The target is a transcriptional regulator of the GntR family.

Target sequence: MSEMNVQPVARRPHLAEHIARSLSDEIASGRLRPGDRLPTEQFLSQNFGVSRNVVREGIATLRAQGLIQSRQGVGVFVSAAPQSEEPSTQRKPTSLLDGDNTIRNMFEVRAVLESQAAALAATHMTAHKLKMIQAAVLRMQYEGEPTLDTVNADLDFHRAVAAASGNDYLETMIRTVLEPMRALITMNFARRGPVFSNIPHAARGEHEELVQALTDRNAAAARQIMGQHIVIAASRFGYDIAFF

Starting binder sequence: SEEVEREFERLKRRFREVIADLYRAKKRGEPLRPYQREMGDIHDEIIELSKANGLLNRNIGADVRRVNAILAL

A model of the two together, with the target as the first chain:
Amino acid sequence: MSEMNVQPVARRPHLAEHIARSLSDEIASGRLRPGDRLPTEQFLSQNFGVSRNVVREGIATLRAQGLIQSRQGVGVFVSAAPQSEEPSTQRKPTSLLDGDNTIRNMFEVRAVLESQAAALAATHMTAHKLKMIQAAVLRMQYEGEPTLDTVNADLDFHRAVAAASGNDYLETMIRTVLEPMRALITMNFARRGPVFSNIPHAARGEHEELVQALTDRNAAAARQIMGQHIVIAASRFGYDIAFF
Amino acid sequence: SEEVEREFERLKRRFREVIADLYRAKKRGEPLRPYQREMGDIHDEIIELSKANGLLNRNIGADVRRVNAILAL
Repeated sequence: MSEMNVQPVARRPHLAEHIARSLSDEIASGRLRPGDRLPTEQFLSQNFGVSRNVVREGIATLRAQGLIQSRQGVGVFVSAAPQSEEPSTQRKPTSLLDGDNTIRNMFEVRAVLESQAAALAATHMTAHKLKMIQAAVLRMQYEGEPTLDTVNADLDFHRAVAAASGNDYLETMIRTVLEPMRALITMNFARRGPVFSNIPHAARGEHEELVQALTDRNAAAARQIMGQHIVIAASRFGYDIAFF
Repeated sequence: SEEVEREFERLKRRFREVIADLYRAKKRGEPLRPYQREMGDIHDEIIELSKANGLLNRNIGADVRRVNAILAL
């Protein structure tokens, strides 16, 4: 019998796949039902006898497959079963986090929606709205290594611009895309840290240029600057998108 | 212009060379931060060149995703 217990040094993908399969089996069996909350990462770590990082990797697999979903500030839950009437020969649809095209498409939607929101914000700018956007910029860190606070501050800046647009439907649509993006970015950061160990040199200039366009009430410049900013953000996450 | 395209290709080649060094450092259990910093600096140069020439984010996404995959090993 060949030895089966040799593990590569510093690797855990087989353990995380095992966790994912075990939890998937609990869902498929009905012991975890749609709407049920998953146990905490610490509880799962103890039950499976693995590190919390391995549990997080297994949970990420389930989320990418659409079997679970996070509710910010509440927990992780089993997704509702799809209401499909016919089997499909195509791969089943999964969460917004499933694959390169999904994430690329999210950035493309952001570029369209947020660039328009920036233009509207410039058009409808008030002293109060500008203060809120400037406060979001002031919370950003432009030196040192990126942290989760860096990520959250950037996304809060985008939310502040959307709120300043004066269009509640546009703001709601933007938030609908940003929440899954926040979840994805937070999870990847927790697992492996940032891709680059420095904050991009140009980030301050990008935010300052946008704030200036909003201050000047220059809708066309605000649109272009925001759209280009999102293209650059996508590139930092590995996605090449276009903005016209 | 051909000069801009040559510079893009030079920067992308250097980025990929650092990816190879990152991979080797990862396998050896060596510190990764110097490589992550160098790649960040090169990525910034690519962005600045793209902005200066009206051509944003030309075909580096796959390489950035490869960095992510190495970090996850």

All structures and binding effects described here are computed, not measured.

## Design 1

The binder bearing D44N+N59L+A62P is predicted to outperform the starting design and becomes the running best. Binder D44 packs against target P200 and H201 and hydrogen-bonds to H201, whereas N44 makes only glancing contacts. The hydrophobic L59 settles against target S235, while P62 stays peripheral. Elsewhere, binder K51 gains a salt bridge to target E209, and binder L56 reaches target I232. These gains may outweigh the lost hydrogen bonds, but no single substitution can be credited.

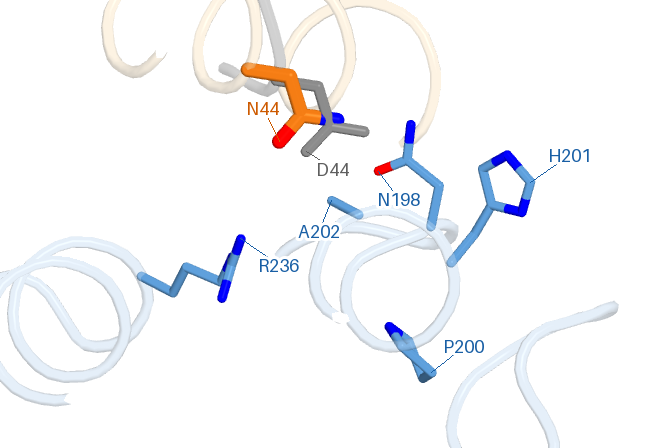
D44N near target N198, P200, H201, A202 and R236, with the old side chain gray, the new one orange and target residues blue. These views use one predicted model apiece and draw its polar contacts as dashes; the discussion ignores those that don't recur across predictions.

## Design 2

In the computational screen, G40V+D41E+L56P is predicted to weaken binding and is set aside. Binder V40 adds packing against target F196 and A202, but E41 loses the hydrogen bond to target N198. In the binder loop, P56 keeps contact with target Q228 while losing I232, plausibly because proline lacks leucine's reach.

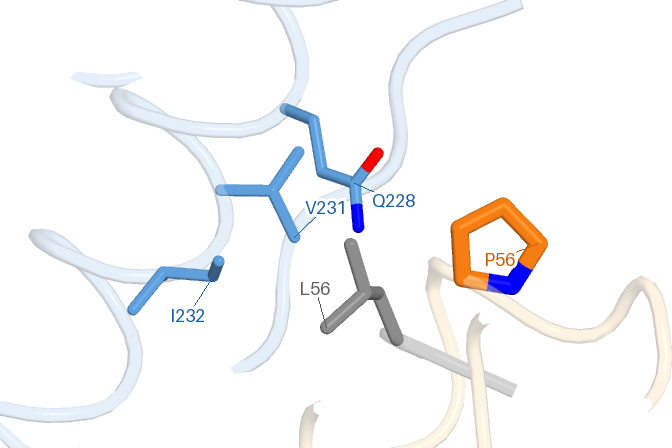
L56P beside target Q228, V231 and I232.

## Design 3

Following G61Y+V64H+N68Y+L71S, the complex shows greatly impaired predicted binding. In the running best, the backbone of binder G61 hydrogen-bonds to target D240, V64 rests against target F196 and G238, and L71 lies against target R192. The variant cannot be placed reliably, so its contacts are unknown. Bulky rings on this face of the binder's third helix may prevent a close approach.

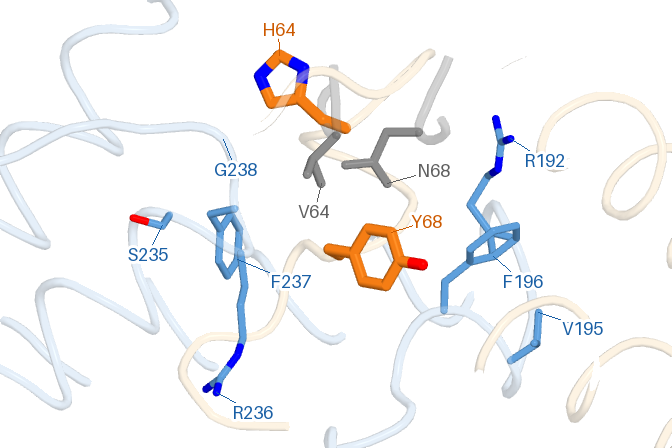
V64H and N68Y near target R192, V195, F196, F237 and G238.

## Design 4

With Q36M+R65I, the modelled complex seems far more loosely bound than the running best. Binder Q36 hydrogen-bonds to the target backbone at P194 and V195. Binder R65 forms a salt bridge with target D100 and hydrogen-bonds to the backbone of target G238. No dependable arrangement emerges for the variant, but neither hydrophobic replacement could reproduce these polar interactions.

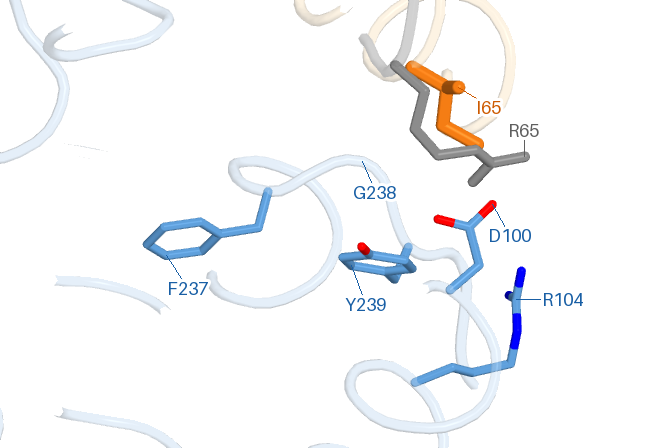
R65I overlaid on the earlier design's pose, near target D100, R104, G238 and Y239.

## Design 5

The binder bearing Q36L+I60S+A72T is predicted to underperform the running best by a wide margin, and its placement is uncertain. Leucine lacks the amide that lets binder Q36 engage the target backbone, which may contribute. The other substitutions replace I60, which only grazes the target, and A72, which sits against target R192.

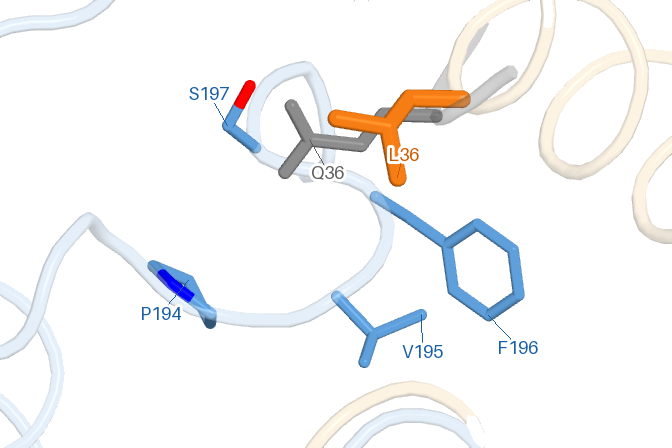
Q36L beside target P194, V195, F196 and S197.

## Design 6

In the screen, Q36Y+L59V is predicted to weaken binding sharply. Binder Y36 lies against target R192, G193 and P194 without glutamine's hydrogen bonds, and V59 contacts target D240 instead of S235. Binder F15, M39 and H43 all lose their packing with target F196, suggesting that the new contacts come at the expense of the surrounding fit.

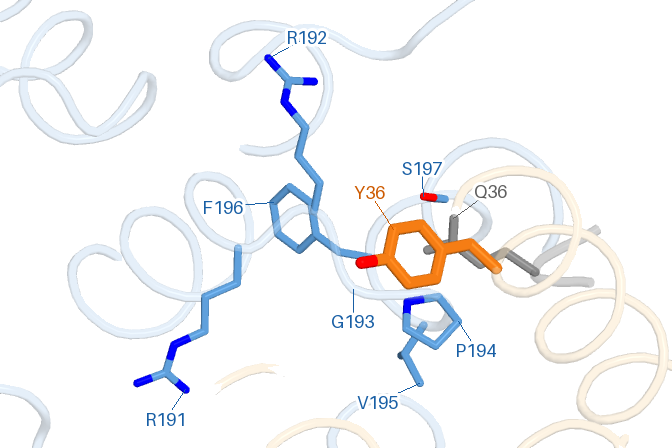
Q36Y along the target segment from R191 to S197.

## Design 7

Following R33M+Q36F+D41N+I60S, computed binding is severely impaired, and design 1 remains the running best. Methionine cannot keep the salt bridge from binder R33 to target E145, nor can phenylalanine supply the side-chain hydrogen bonds of binder Q36. Binder D41, which bonds to target N198, also changes. Lost polar contacts are a plausible cause, although the variant has no trustworthy bound structure.

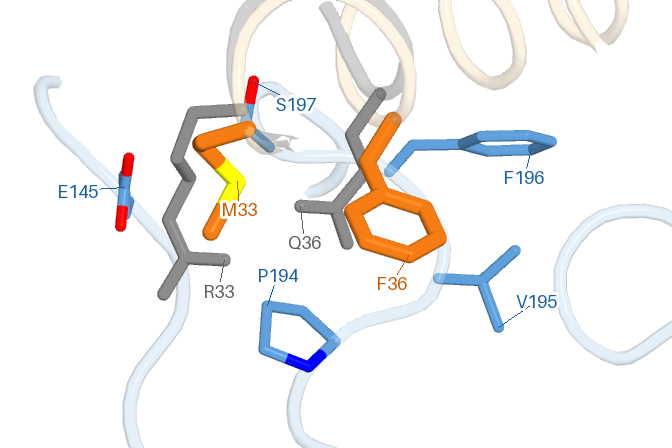
Q36F and R33M overlaid on the earlier design's pose, near target E145, P194, V195 and F196.

## Design 8

With M39A+E48R+A72D+L73M, the modelled complex seems more tightly bound, and all four substitutions are carried forward. Binder D72 turns a simple packing contact with target R192 into a salt bridge. Binder A39 gives up methionine's contact with target F196, while positions 48 and 73 remain unengaged.

The binder also shifts: its I47 gains target R236, while its links to target E145, N198 and the P194 backbone lapse. The new charge pair is an attractive explanation for the gain, but this design does not isolate it.

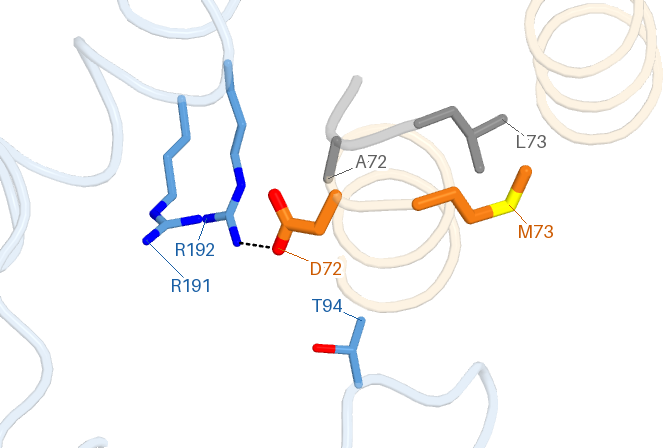
A72D and L73M near target T94, R191 and R192.

## Design 9

The binder bearing R33L+I47D+L71K is predicted to fall far below the new running best and finds no reliable orientation. Before substitution, binder R33 contacts target P194, I47 packs against target I232 and R236, and L71 meets target R192. Aspartate may be poorly tolerated beside the hydrophobic I232, and lysine may be repelled by R192.

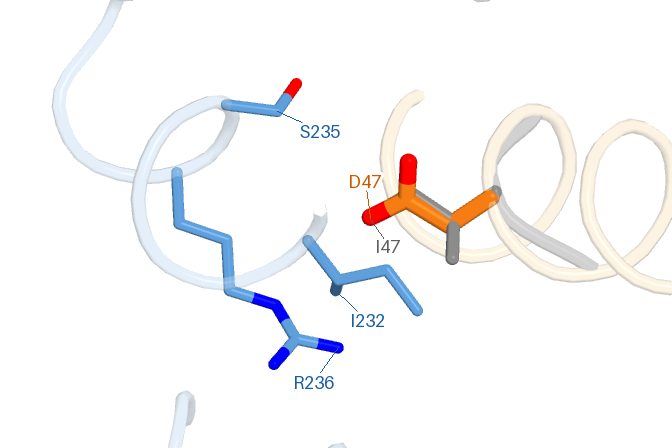
I47D overlaid on the earlier design's pose, beside target I232, S235 and R236.

## Design 10

In the screen, K51L+I60V+R66M+L71M is predicted to weaken binding greatly. Leucine removes the charge that pairs binder K51 with target E209. That loss is a reasonable suspect, since binder R66 has no lasting target contact and the other changes are fairly conservative. The variant's modelled position is too uncertain to confirm this.

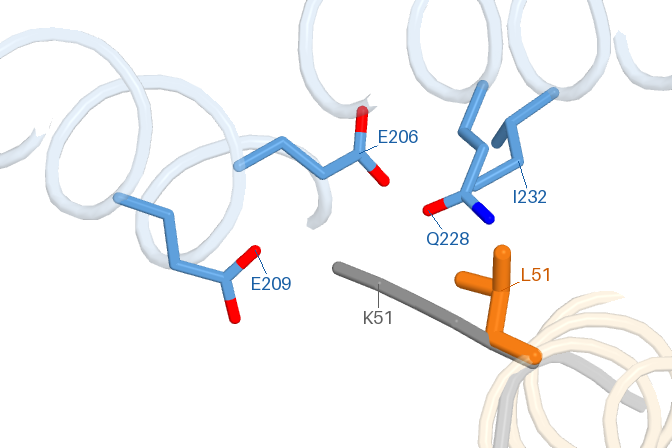
K51L overlaid on the earlier design's pose, near target E206, E209, Q228 and I232.

## Design 11

Following R66K+D72L, the complex shows impaired predicted binding. The binder shifts, and its L72 rests against target R191 without the salt bridge that D72 makes to target R192. Binder position 66 keeps its charge and stays out of steady contact, so the result suggests that an acidic residue at 72 suits these arginines better than a hydrophobic one.

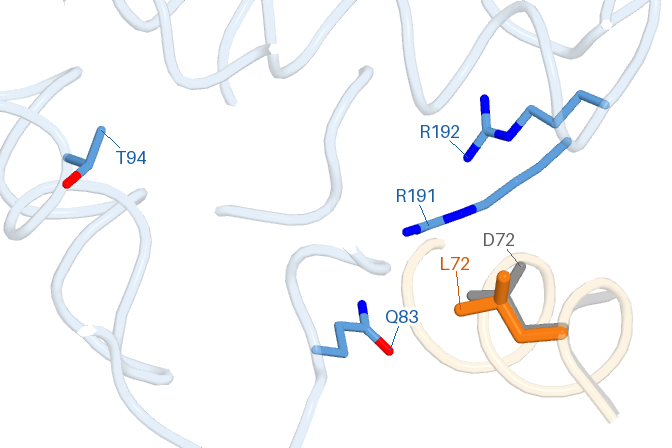
D72L near target Q83, T94, R191 and R192.

## Design 12

With Q36M+R66F, the modelled complex seems more loosely bound than the running best. Binder Q36 now hydrogen-bonds to the backbone of target R192, and M36 exchanges this for packing against target R192 and F196. Binder F66 stays unengaged. As the binder shifts, its N68 gains a hydrogen bond to R192, but its D72 loses the salt bridge. The setback is milder than in design 4, hinting that R65I adds to the loss there, although the parent sequences differ.

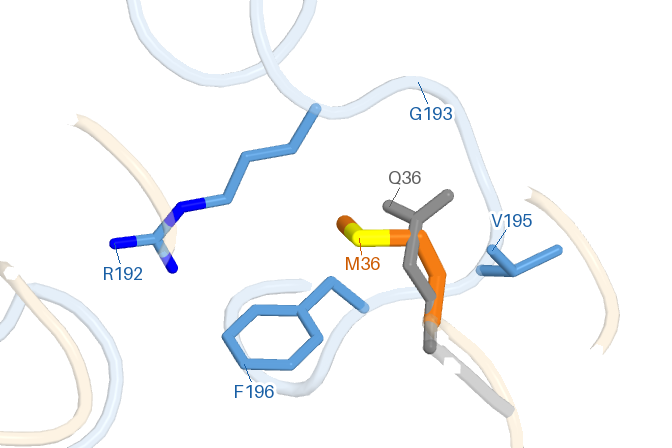
Q36M beside target R192, G193, V195 and F196.

## Design 13

The binder bearing A20D+S50A is predicted to outperform the running best and takes its place. Neither position touches the target consistently before or after, so direct contacts do not explain the gain. The binder does shift, and alanine generally favors helices more than serine, making an indirect effect possible.

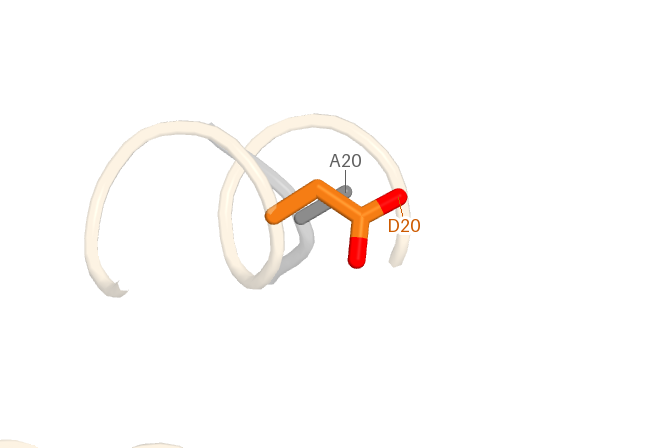
A20D, with no target residue close enough to be drawn.

## Design 14

In the screen, L59N+I60A+V67Q+D72Y is predicted to weaken binding severely, leaving the bound arrangement unresolved. In the running best, binder D72 forms salt bridges with target R191 and R192, which neutral tyrosine cannot replace. Polar amides may also be poor substitutes for binder L59 against target S235 and binder V67 against target F196.

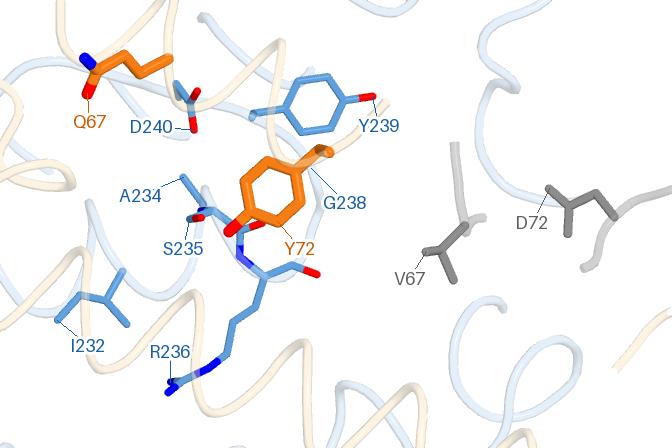
D72Y and V67Q overlaid on the earlier design's pose, with target I232, S235, R236, G238 and D240.

## Design 15

Following R33K+K51H+I60F+G61N, computed binding is greatly impaired. Binder K33 preserves the salt bridge to target E145, N61 keeps the backbone hydrogen bond to target D240, and F60 adds packing there. However, binder H51 hydrogen-bonds to target Q228 in place of the E209 salt bridge, and binder Q36 loses its bond to target R192. Histidine is mostly neutral, so this result, like design 10, is consistent with a preference for positive charge at 51.

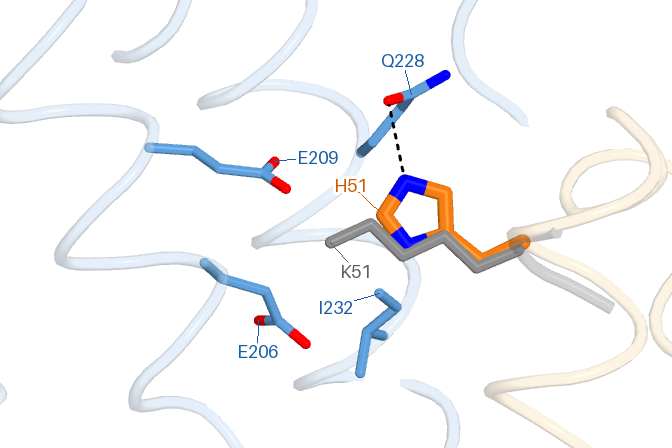
K51H near target E206, E209, Q228 and I232.

## Design 16

With L56I+R65L+V67K, the modelled complex seems much more loosely bound and has no well-defined geometry. Binder R65 now pairs with target E85 and still bonds to the target G238 backbone, and leucine can do neither. V67K would bring a charge up against target F196, while L56I could disturb packing with target Q228 and I232.

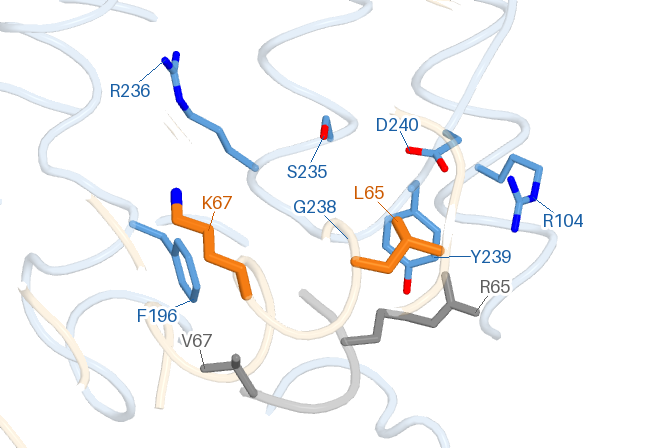
R65L and V67K overlaid on the earlier design's pose, near target R104, F196, G238 and Y239.

## Design 17

The binder bearing R33K+I60R+R65E+L71A is predicted to underperform the running best by a large margin. Binder K33 and A71 retain contact with target E145 and R192, respectively, and R60 remains marginal. Binder E65, however, loses arginine's interactions with target E85, G238 and Y239 and sits near the similarly charged target D100. This charge reversal probably contributes, alongside contacts lost by binder Q36 and I47.

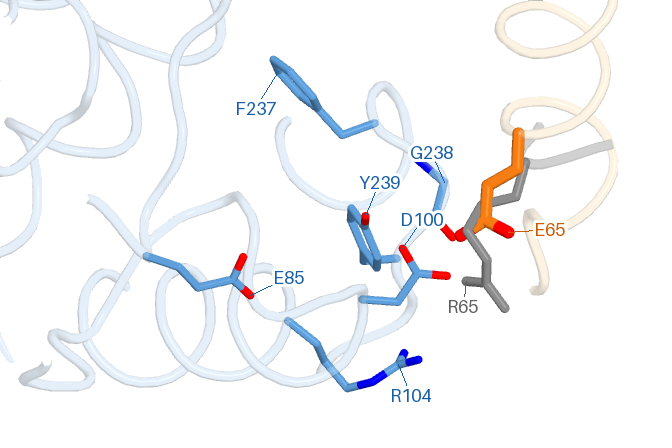
R65E near target E85, D100, R104, G238 and Y239.

## Final design and target preferences

Design 13 is the best overall and is predicted to bind far better than the start. It carries A20D+M39A+D44N+E48R+S50A+N59L+A62P+A72D+L73M.

Final binder sequence: SEEVEREFERLKRRFREVIDDLYRAKKRGEPLRPYQREAGDIHNEIIRLAKANGLLNRLIGPDVRRVNAILDM

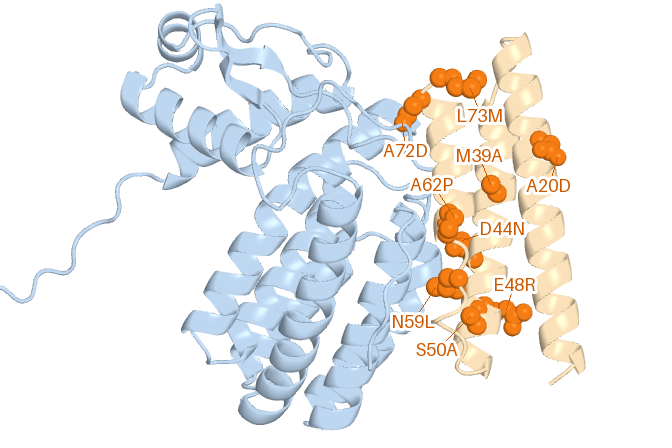
The final complex, with the target pale blue, the binder pale orange and side chains that differ from the start as orange spheres.

The predictions favor complementary charges: binder D72 against target R191 and R192, K51 against target E209, a basic residue at 33 against target E145, and R65 reaching both a target carboxylate and the G238 backbone. They also favor hydrogen bonding from binder Q36 to the target backbone. In the final model, binder H43, N44 and the G61 backbone add bonds to target S235, R236 and D240, respectively.

For packing, the predictions favor aliphatic side chains: binder I47 and L56 at target I232, L59 at target S235, V64 and V67 at target F196, and L71 at target R192. They disfavor designs with hydrophobic or aromatic residues at binder position 36, lost charge at 51, 65 or 72, polar groups at the packing positions, or bulky rings along the contact face of the third helix. Because every design combines substitutions, these preferences for individual positions remain inferences.